The surface that the binder covered was a stretch of helices and loops on a reverse transcriptase zinc-binding domain-containing protein from Mytilus coruscus. It mixed nonpolar side chains with acidic and basic ones, and a minibinder of 67 residues lay across it. Every structure and binding outcome described here was computed, and none was measured.

Target sequence: MEDKSTLKQCNIQILKIHEVHPVWRILPPITYEVKKANIKARFLTGTYLLQEHIQRFNGNSDEQKCLLCQIEQEDLIQFLLRCPALNEQRQKVFPALKQAILCNIGQNKWQEHFTGNKELLMQVIIDSSKVRENILILNDETSTEIERISRKLCYDLHCGRTLLHKRMAVARQFEAKDPGCKD

Starting binder: QILTFESLSPEDKKLYKAGKRLVSFSSGDPVKRYENYSKQIDDEDAKIINKLAVKGVKIYEAVQASQ

Structure prediction before any mutation:
């Protein structure tokens, strides 16, 4: 029997290029936090499969529309920031992320850098350590707070998307089994 | 004249389908919930999507009320 209570399985070998990635450096050794970090790691590595990726793989670029809201293409920015079907999950977490950033940089720098800049906001959510120091000045406490909130945001959105996809699959199966009700 | 799905423009049929799905996912008032979020995010694309989602919900509800 081997004692593996350390963070070796979440170790820095995967992130060697950046020495110690903030997701793993400040991650508490708690199963639920590790679970959330693993989901966020899929965004970091580009392996989280959205309709943009699934439909390109199948050669069907015209069918990249988000299955939940059916209004626009499902890409990472739409998933993290815009999909109306996930607003319930997003509303519970995003204000805390915004507040943590505002406490760090103040309203003026928020308006200068983040207003109208969805790519920068996405970068903070995916990996705050790659944001330039003149925009977001991180010490260990601030990094820990922002990364904890971003892990929760990513995870809650993932769980919401998974639940709603299951709900749709059940509904489509039920409708297909009742072909005679056409009044 | 009764408002039906078949009487909708092609664009409004697409929004009706989005609205129907969004209503089916919500445990409360999805229009108010999305409007609240759009105030917190400074992204014009998100505001446009919010307006389309609200329009879809309202089209769906108007058709349902006509039946």
């Amino acid at each position: 029997m081997e004692d593996k209570s350390t963070l070796k399985q979440c170790n820095i070998q995967i992130l060697k290029i950046h020495e110690v990635h903030p997701v793993w450096r400040i991650l508490p050794p708690i199963t639920y936090e590790v679970k959330k970090a693993n989901i966020k790691a899929r965004f970091l590595t580009g392996t989280y499969l959205l309709q943009e990726h699934i439909q390109r793989f199948n050669g069907n670029s015209d069918e990249q529309k988000c299955l939940l809201c059916q209004i626009e293409q499902e890409d990472l920015i739409q998933f993290l920031l815009r999909c109306p079907a996930l607003n319930e999950q997003r509303q519970k977490v995003f204000p805390a992320l915004k507040q943590a950033i505002l406490c760090n940089i103040g309203q003026n720098k928020w308006q200068e850098h983040f207003t109208g800049n969805k790519e920068l906001l996405m970068q903070v959510i995916i990996d705050s350590s790659k944001v330039r120091e003149n925009i977001l000045i991180l010490n260990d406490e601030t990094s820990t707070e922002i990364e904890r909130i971003s892990r929760k945001l990513c995870y809650d959105l993932h769980c919401g998307r998974t639940l709603l996809h299951k709900r749709m699959a059940v509904a489509r199966q039920f409708e297909a089994k009742d072909p005679g009700c056409k009044d | 004249q009764i408002l039906t799905f078949e009487s909708l423009s092609p664009e409004d049929k697409k929004l009706y389908k989005a609205g129907k799905r969004l209503v089916s996912f919500s445990s409360g008032d999805p229009v108010k919930r999305y409007e609240n979020y759009s105030k917190q995010i400074d992204d014009e694309d998100a505001k446009i999507i919010n307006k389309l989602a609200v329009k879809g919900v309202k089209i769906y509800e108007a058709v349902q009320a006509s039946q």

Each design was compared with the baseline, meaning the best design up to that point. In the starting model, the binder's first helix met target residues L67 to I71 and the helix carrying M168. Its second helix lay near N87 and Q91, and its third against I71, R82 and P84.

The first design combined Y to E at position 34, N to R at position 36 and L to N at position 52. Checked in silico, it looked like a large downgrade. Binder Y34 had rested on target P84 and N87, and L52 on I71, while N36 only grazed Q91. The variant could not be placed reliably on the target. Lost nonpolar packing was a plausible cause, but no single substitution could be blamed.

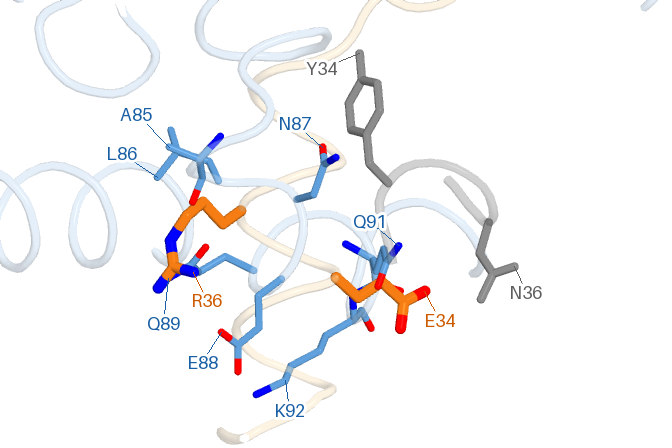
Y34E and N36R, laid onto the earlier pose near target N87, E88 and Q91, with old side chains gray, new ones orange and target residues blue. These views use one predicted model apiece and draw its polar contacts as dashes; the text counts only contacts that most of the models share.

For I to W at position 49, the predicted call was much worse. This third-helix isoleucine had fitted against target I71, E72 and P84. With tryptophan there was no dependable pose, which suggested that the space could not take a bulky double ring.

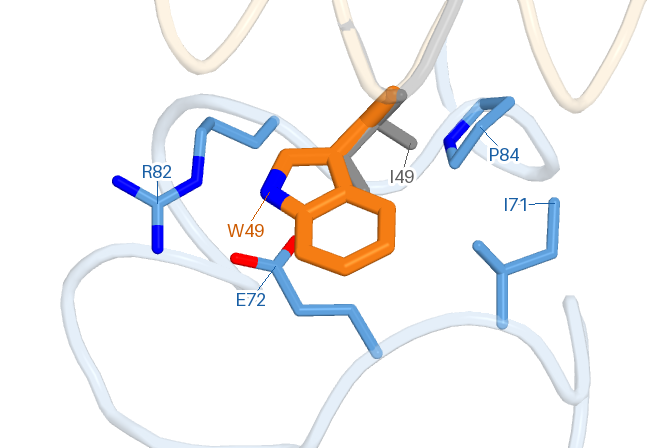
I49W beside target I71, E72, R82 and P84.

After Y to G at position 37, predicted binding was sharply reduced. From the second helix, the tyrosine had hydrogen-bonded to the backbone of target L81 and lain against N87, R90, Q91 and F94. The variant's placement was uncertain. Glycine offers no side chain and tends to loosen helices, and either effect could have mattered.

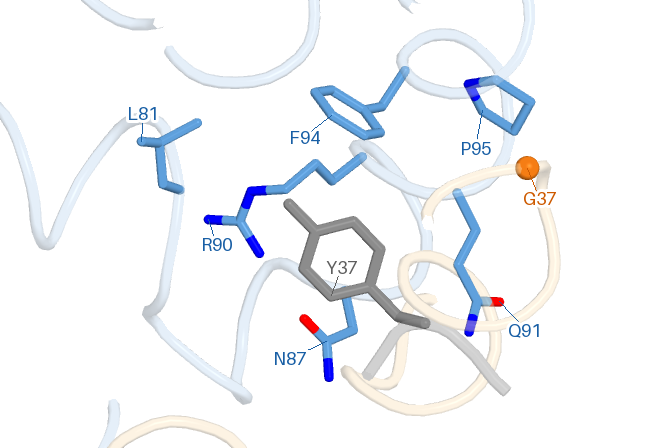
Y37G, laid onto the earlier pose near target L81, N87, R90, Q91 and F94.

When D to E at position 42 was introduced, predicted binding improved greatly. In the loop after the second helix, the aspartate had hydrogen-bonded to target W110, touched T115 and made a backbone hydrogen bond with G116. Glutamate instead formed a salt bridge with K98, probably helped by its extra methylene of reach. Nearby, binder Y37 gave up target L81 and R90 and gained E88, so the benefit may have involved a wider resettling. This design became the baseline.

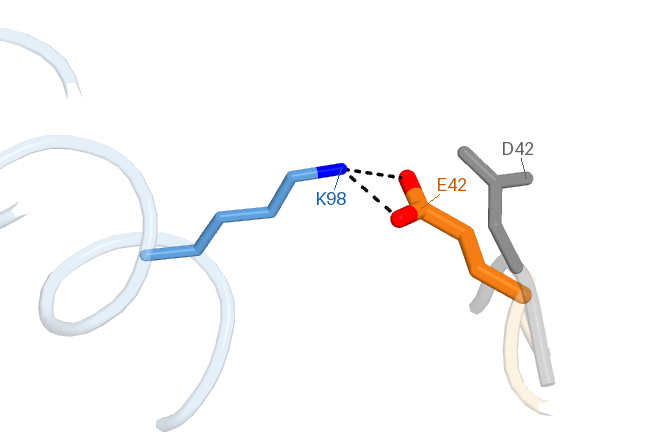
D42E and target K98, with the old binder laid onto the new pose.

With K to R at position 20, the modelled interaction was favoured. The first-helix lysine had only brushed target E175 and C181. Arginine lay along F174, E175 and D178 and formed a salt bridge with D178, its broad guanidinium group apparently suiting this acidic patch. Binder Y16 also gained a hydrogen bond to D178, and R21 a salt bridge with E175. The baseline now carried both E42 and R20.

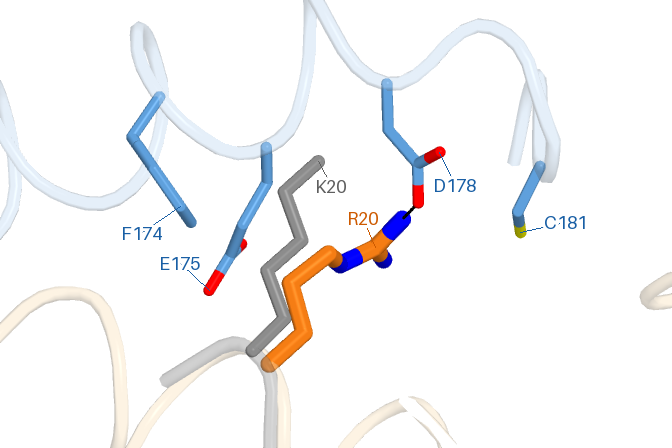
K20R among target F174, E175, D178 and C181.

In terms of predicted binding, D to G at position 45 was a long step backward. This third-helix aspartate made only light contact with target R82 and K118 in the baseline, yet glycine left no trustworthy pose. Such light contact did not explain the loss, though an acid near those basic residues may have helped, or glycine may have weakened the helix.

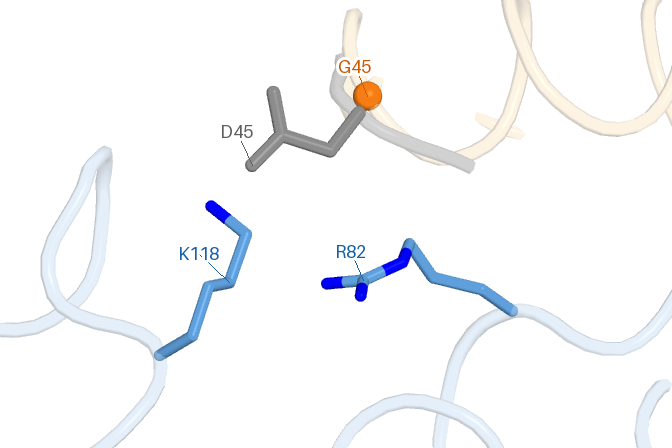
D45G, laid onto the earlier pose near target R82 and K118.

The next design brought together S to Y at position 24, N to E at position 36 and Y to W at position 37. In silico, it looked like an upgrade. On the first helix, S24 had touched target A171 and F174. Tyrosine kept both, added V170 and made a backbone hydrogen bond to R167. Position 36 had no lasting target contact before or after, and W37 rested on N87 and E88 as Y37 had. Broader packing at position 24 was a plausible explanation, but it was not tested alone. All three substitutions joined the baseline.

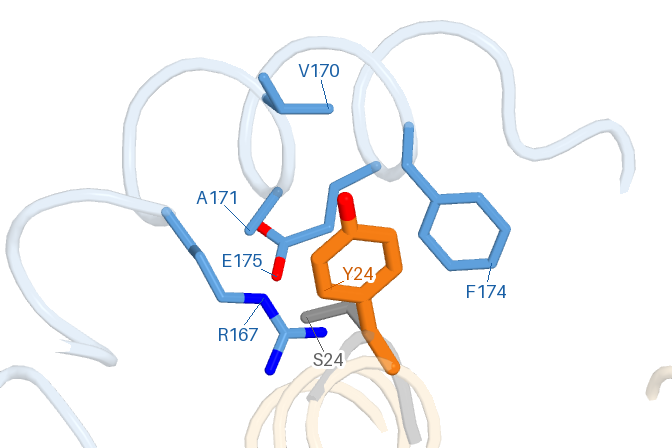
S24Y beside target R167, V170, A171, F174 and E175.

For D to T at position 45, the computed verdict was much worse. In the updated baseline, the aspartate formed a salt bridge with target K118. Threonine, like glycine, gave no reliable placement. Both remove the negative charge and are poor helix formers, so either property could have been responsible.

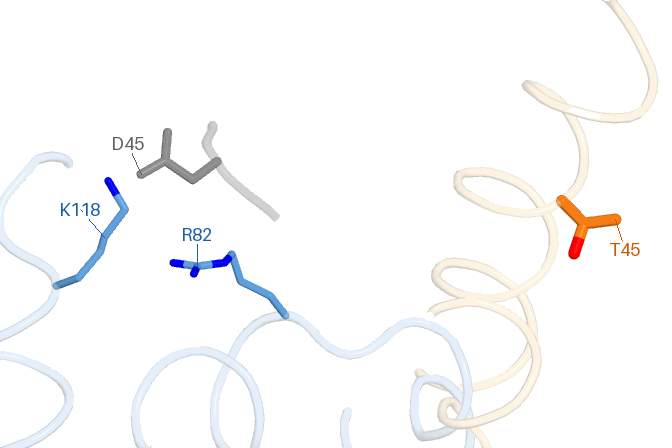
D45T, laid onto the earlier pose near target R82 and K118.

Following L to F at position 52, predicted binding fell steeply. The third-helix leucine had sat against target I71, which phenylalanine scarcely reached, and binder K17 lost its backbone hydrogen bond to Q70. Both side chains are nonpolar, so shape appeared to matter here.

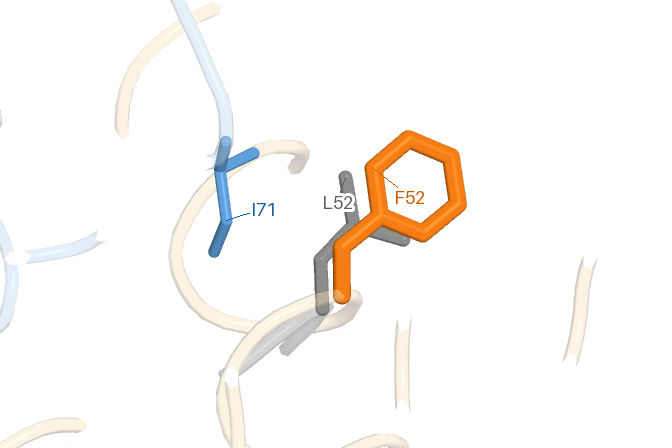
L52F and target I71.

When A to G at position 53 entered the baseline, modelled binding declined heavily. Alanine's methyl group, on the third helix, had rested on target P84. Glycine lost that contact and only grazed I71, while binder K17 and R21 lost hydrogen bonds to Q70 and L67. The methyl probably helped both to seat the helix and to keep it rigid.

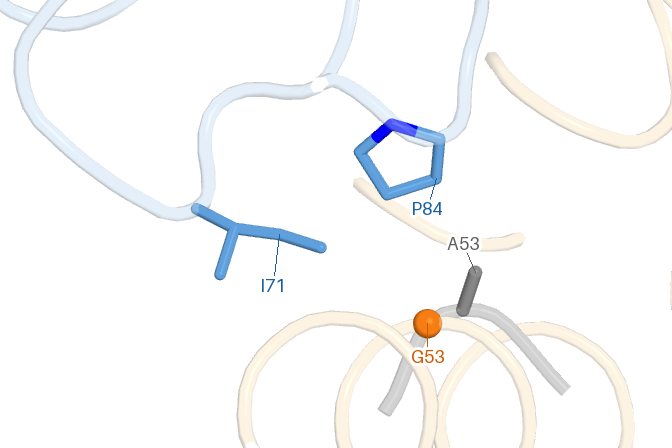
A53G near target I71 and P84.

Under R to Q at position 21, the predicted interaction was strongly disfavoured. This first-helix arginine had hydrogen-bonded to the backbone of target L67, lain against Q70 and M168, and formed a salt bridge with E175, despite the like charge of nearby R172. Glutamine kept M168 and hydrogen-bonded to Q70 and the L67 and L68 backbone, but lost the salt bridge. Neutral hydrogen bonds seemed a poor replacement.

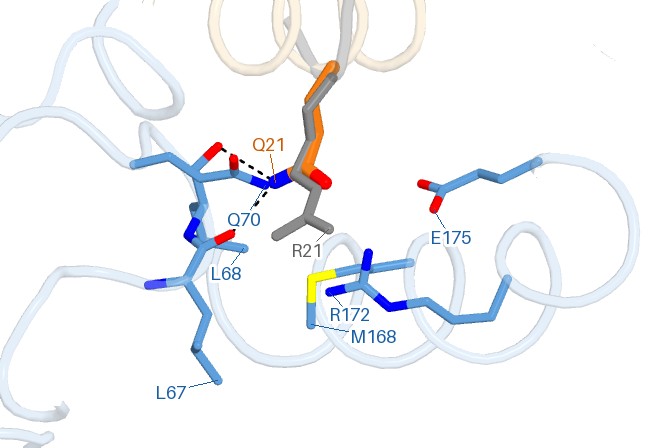
R21Q among target L67, L68, Q70, M168, R172 and E175.

R to Y at position 21 was likewise a large predicted step back from the baseline. Tyrosine touched target Q70, A171 and E175 and hydrogen-bonded to E175, but lost L67 and M168. Arginine's value appeared to lie in bonding to the L67 loop while also pairing with the charge of E175.

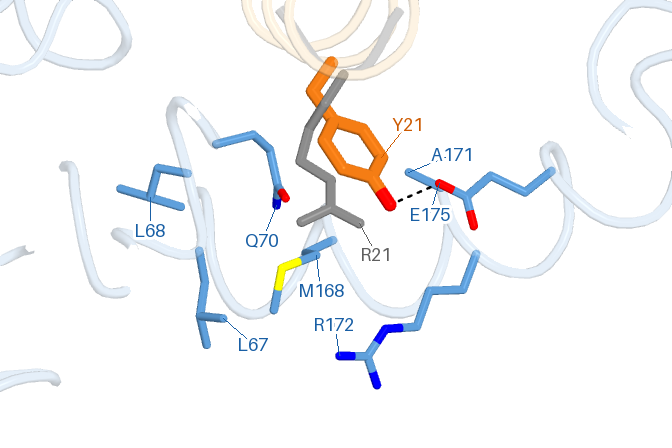
R21Y among target L67, Q70, M168, A171 and E175.

Another design joined F to L at position 5, F to W at position 25 and A to D at position 46. Checked computationally, it looked like a downgrade. Loop residue L5 kept target C181 and added G180. On the first helix, W25 retained phenylalanine's contacts with L68, L164, R167 and M168, adding A171 and a hydrogen bond to the L68 backbone. On the third, D46 turned a contact with R82 into a salt bridge. These local gains did not explain the outcome. The cost may have lain in the second helix, where binder R33 and W37 lost target E88, and Y34 lost its hydrogen bond to P84.

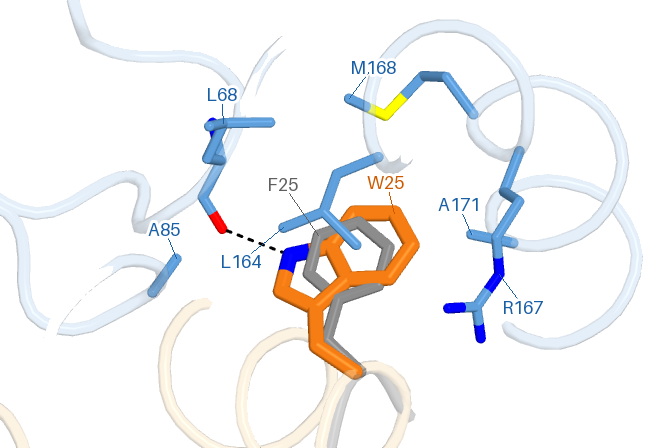
F25W among target L68, L164, R167, M168 and A171.

For D to N at position 43, the predicted call was far worse. This loop aspartate had formed a salt bridge with target K118, which asparagine hardly touched. Because the two side chains are nearly the same size, the comparison pointed to charge as the important property.

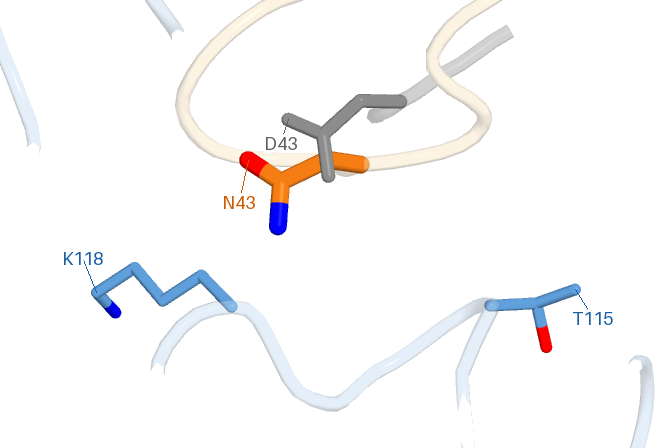
D43N near target T115 and K118.

After R to K at position 21, Y to L at position 24 and Q to R at position 40, computed binding was greatly reduced. Of arginine's partners, K21 kept only target Q70. L24 merely brushed A171, giving up V170, F174 and the bond to R167. On the second helix, Q40 had grazed Q91, and R40 found no stable partner. Lysine's charge did not reproduce arginine's contacts, though the blame could not be divided among the substitutions.

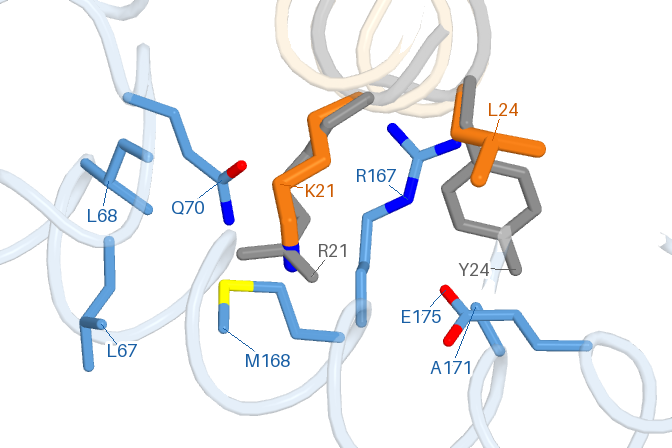
R21K and Y24L near target L67, Q70, R167, M168, A171 and E175.

When R to K at position 20, D to E at position 43 and Q to F at position 67 were introduced together, predicted binding dropped sharply. Binder R20 and D43 had formed salt bridges with target D178 and K118 respectively, while terminal Q67 had skimmed P179 and G180. No convincing pose emerged. The result agreed with the earlier preference for arginine at position 20, but isolated none of the substitutions.

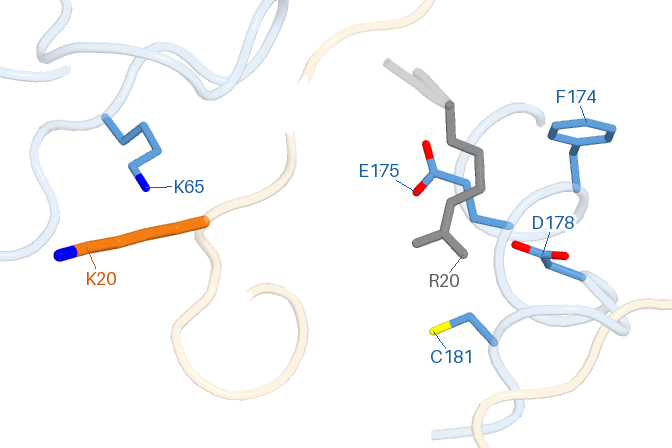
R20K, laid onto the earlier pose near target F174, E175, D178 and C181.

With L to R at position 22, the modelled interaction was heavily disfavoured. The first-helix leucine had nestled against target C69 and A85, and the variant could not be positioned with confidence. A long, charged side chain was probably a poor match for this largely nonpolar spot.

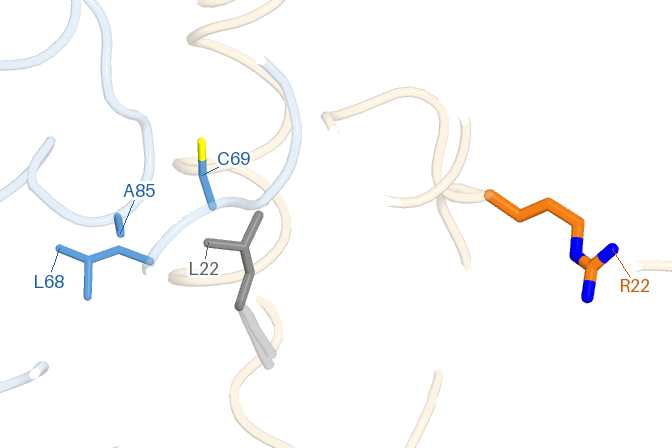
L22R, laid onto the earlier pose near target L68, C69 and A85.

The best design overall carried K to R at position 20, S to Y at position 24, N to E at position 36, Y to W at position 37 and D to E at position 42. It was predicted to bind far better than the starting binder, with a confidently modelled interface.

Final binder: QILTFESLSPEDKKLYKAGRRLVYFSSGDPVKRYEEWSKQIEDEDAKIINKLAVKGVKIYEAVQASQ

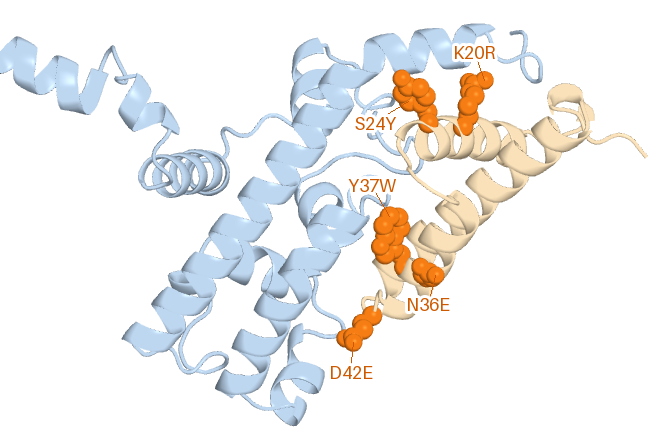
The final complex, with the target pale blue, the binder pale orange and side chains that differ from the start as orange spheres.

For this target, the predictions favoured closely fitted nonpolar side chains in the middle of the interface: binder L22 against target C69 and A85, and I49, L52 and A53 over the patch around I71 and P84. Aromatic residues at binder positions 24, 25, 34 and 37 supplied further packing in the best model, although their individual contributions were less certain. Around this core, the models preferred arginines at positions 20 and 21, facing target D178 and E175, glutamate at position 42 to reach K98, and aspartates at positions 43 and 45 beside K118.

The predictions argued against removing those charges, exchanging the arginines for lysine, placing bulky rings at positions 49 or 52, putting arginine at position 22, or using glycine at positions 37, 45 or 53. They favoured keeping the whole interface well seated over adding contacts at any one spot.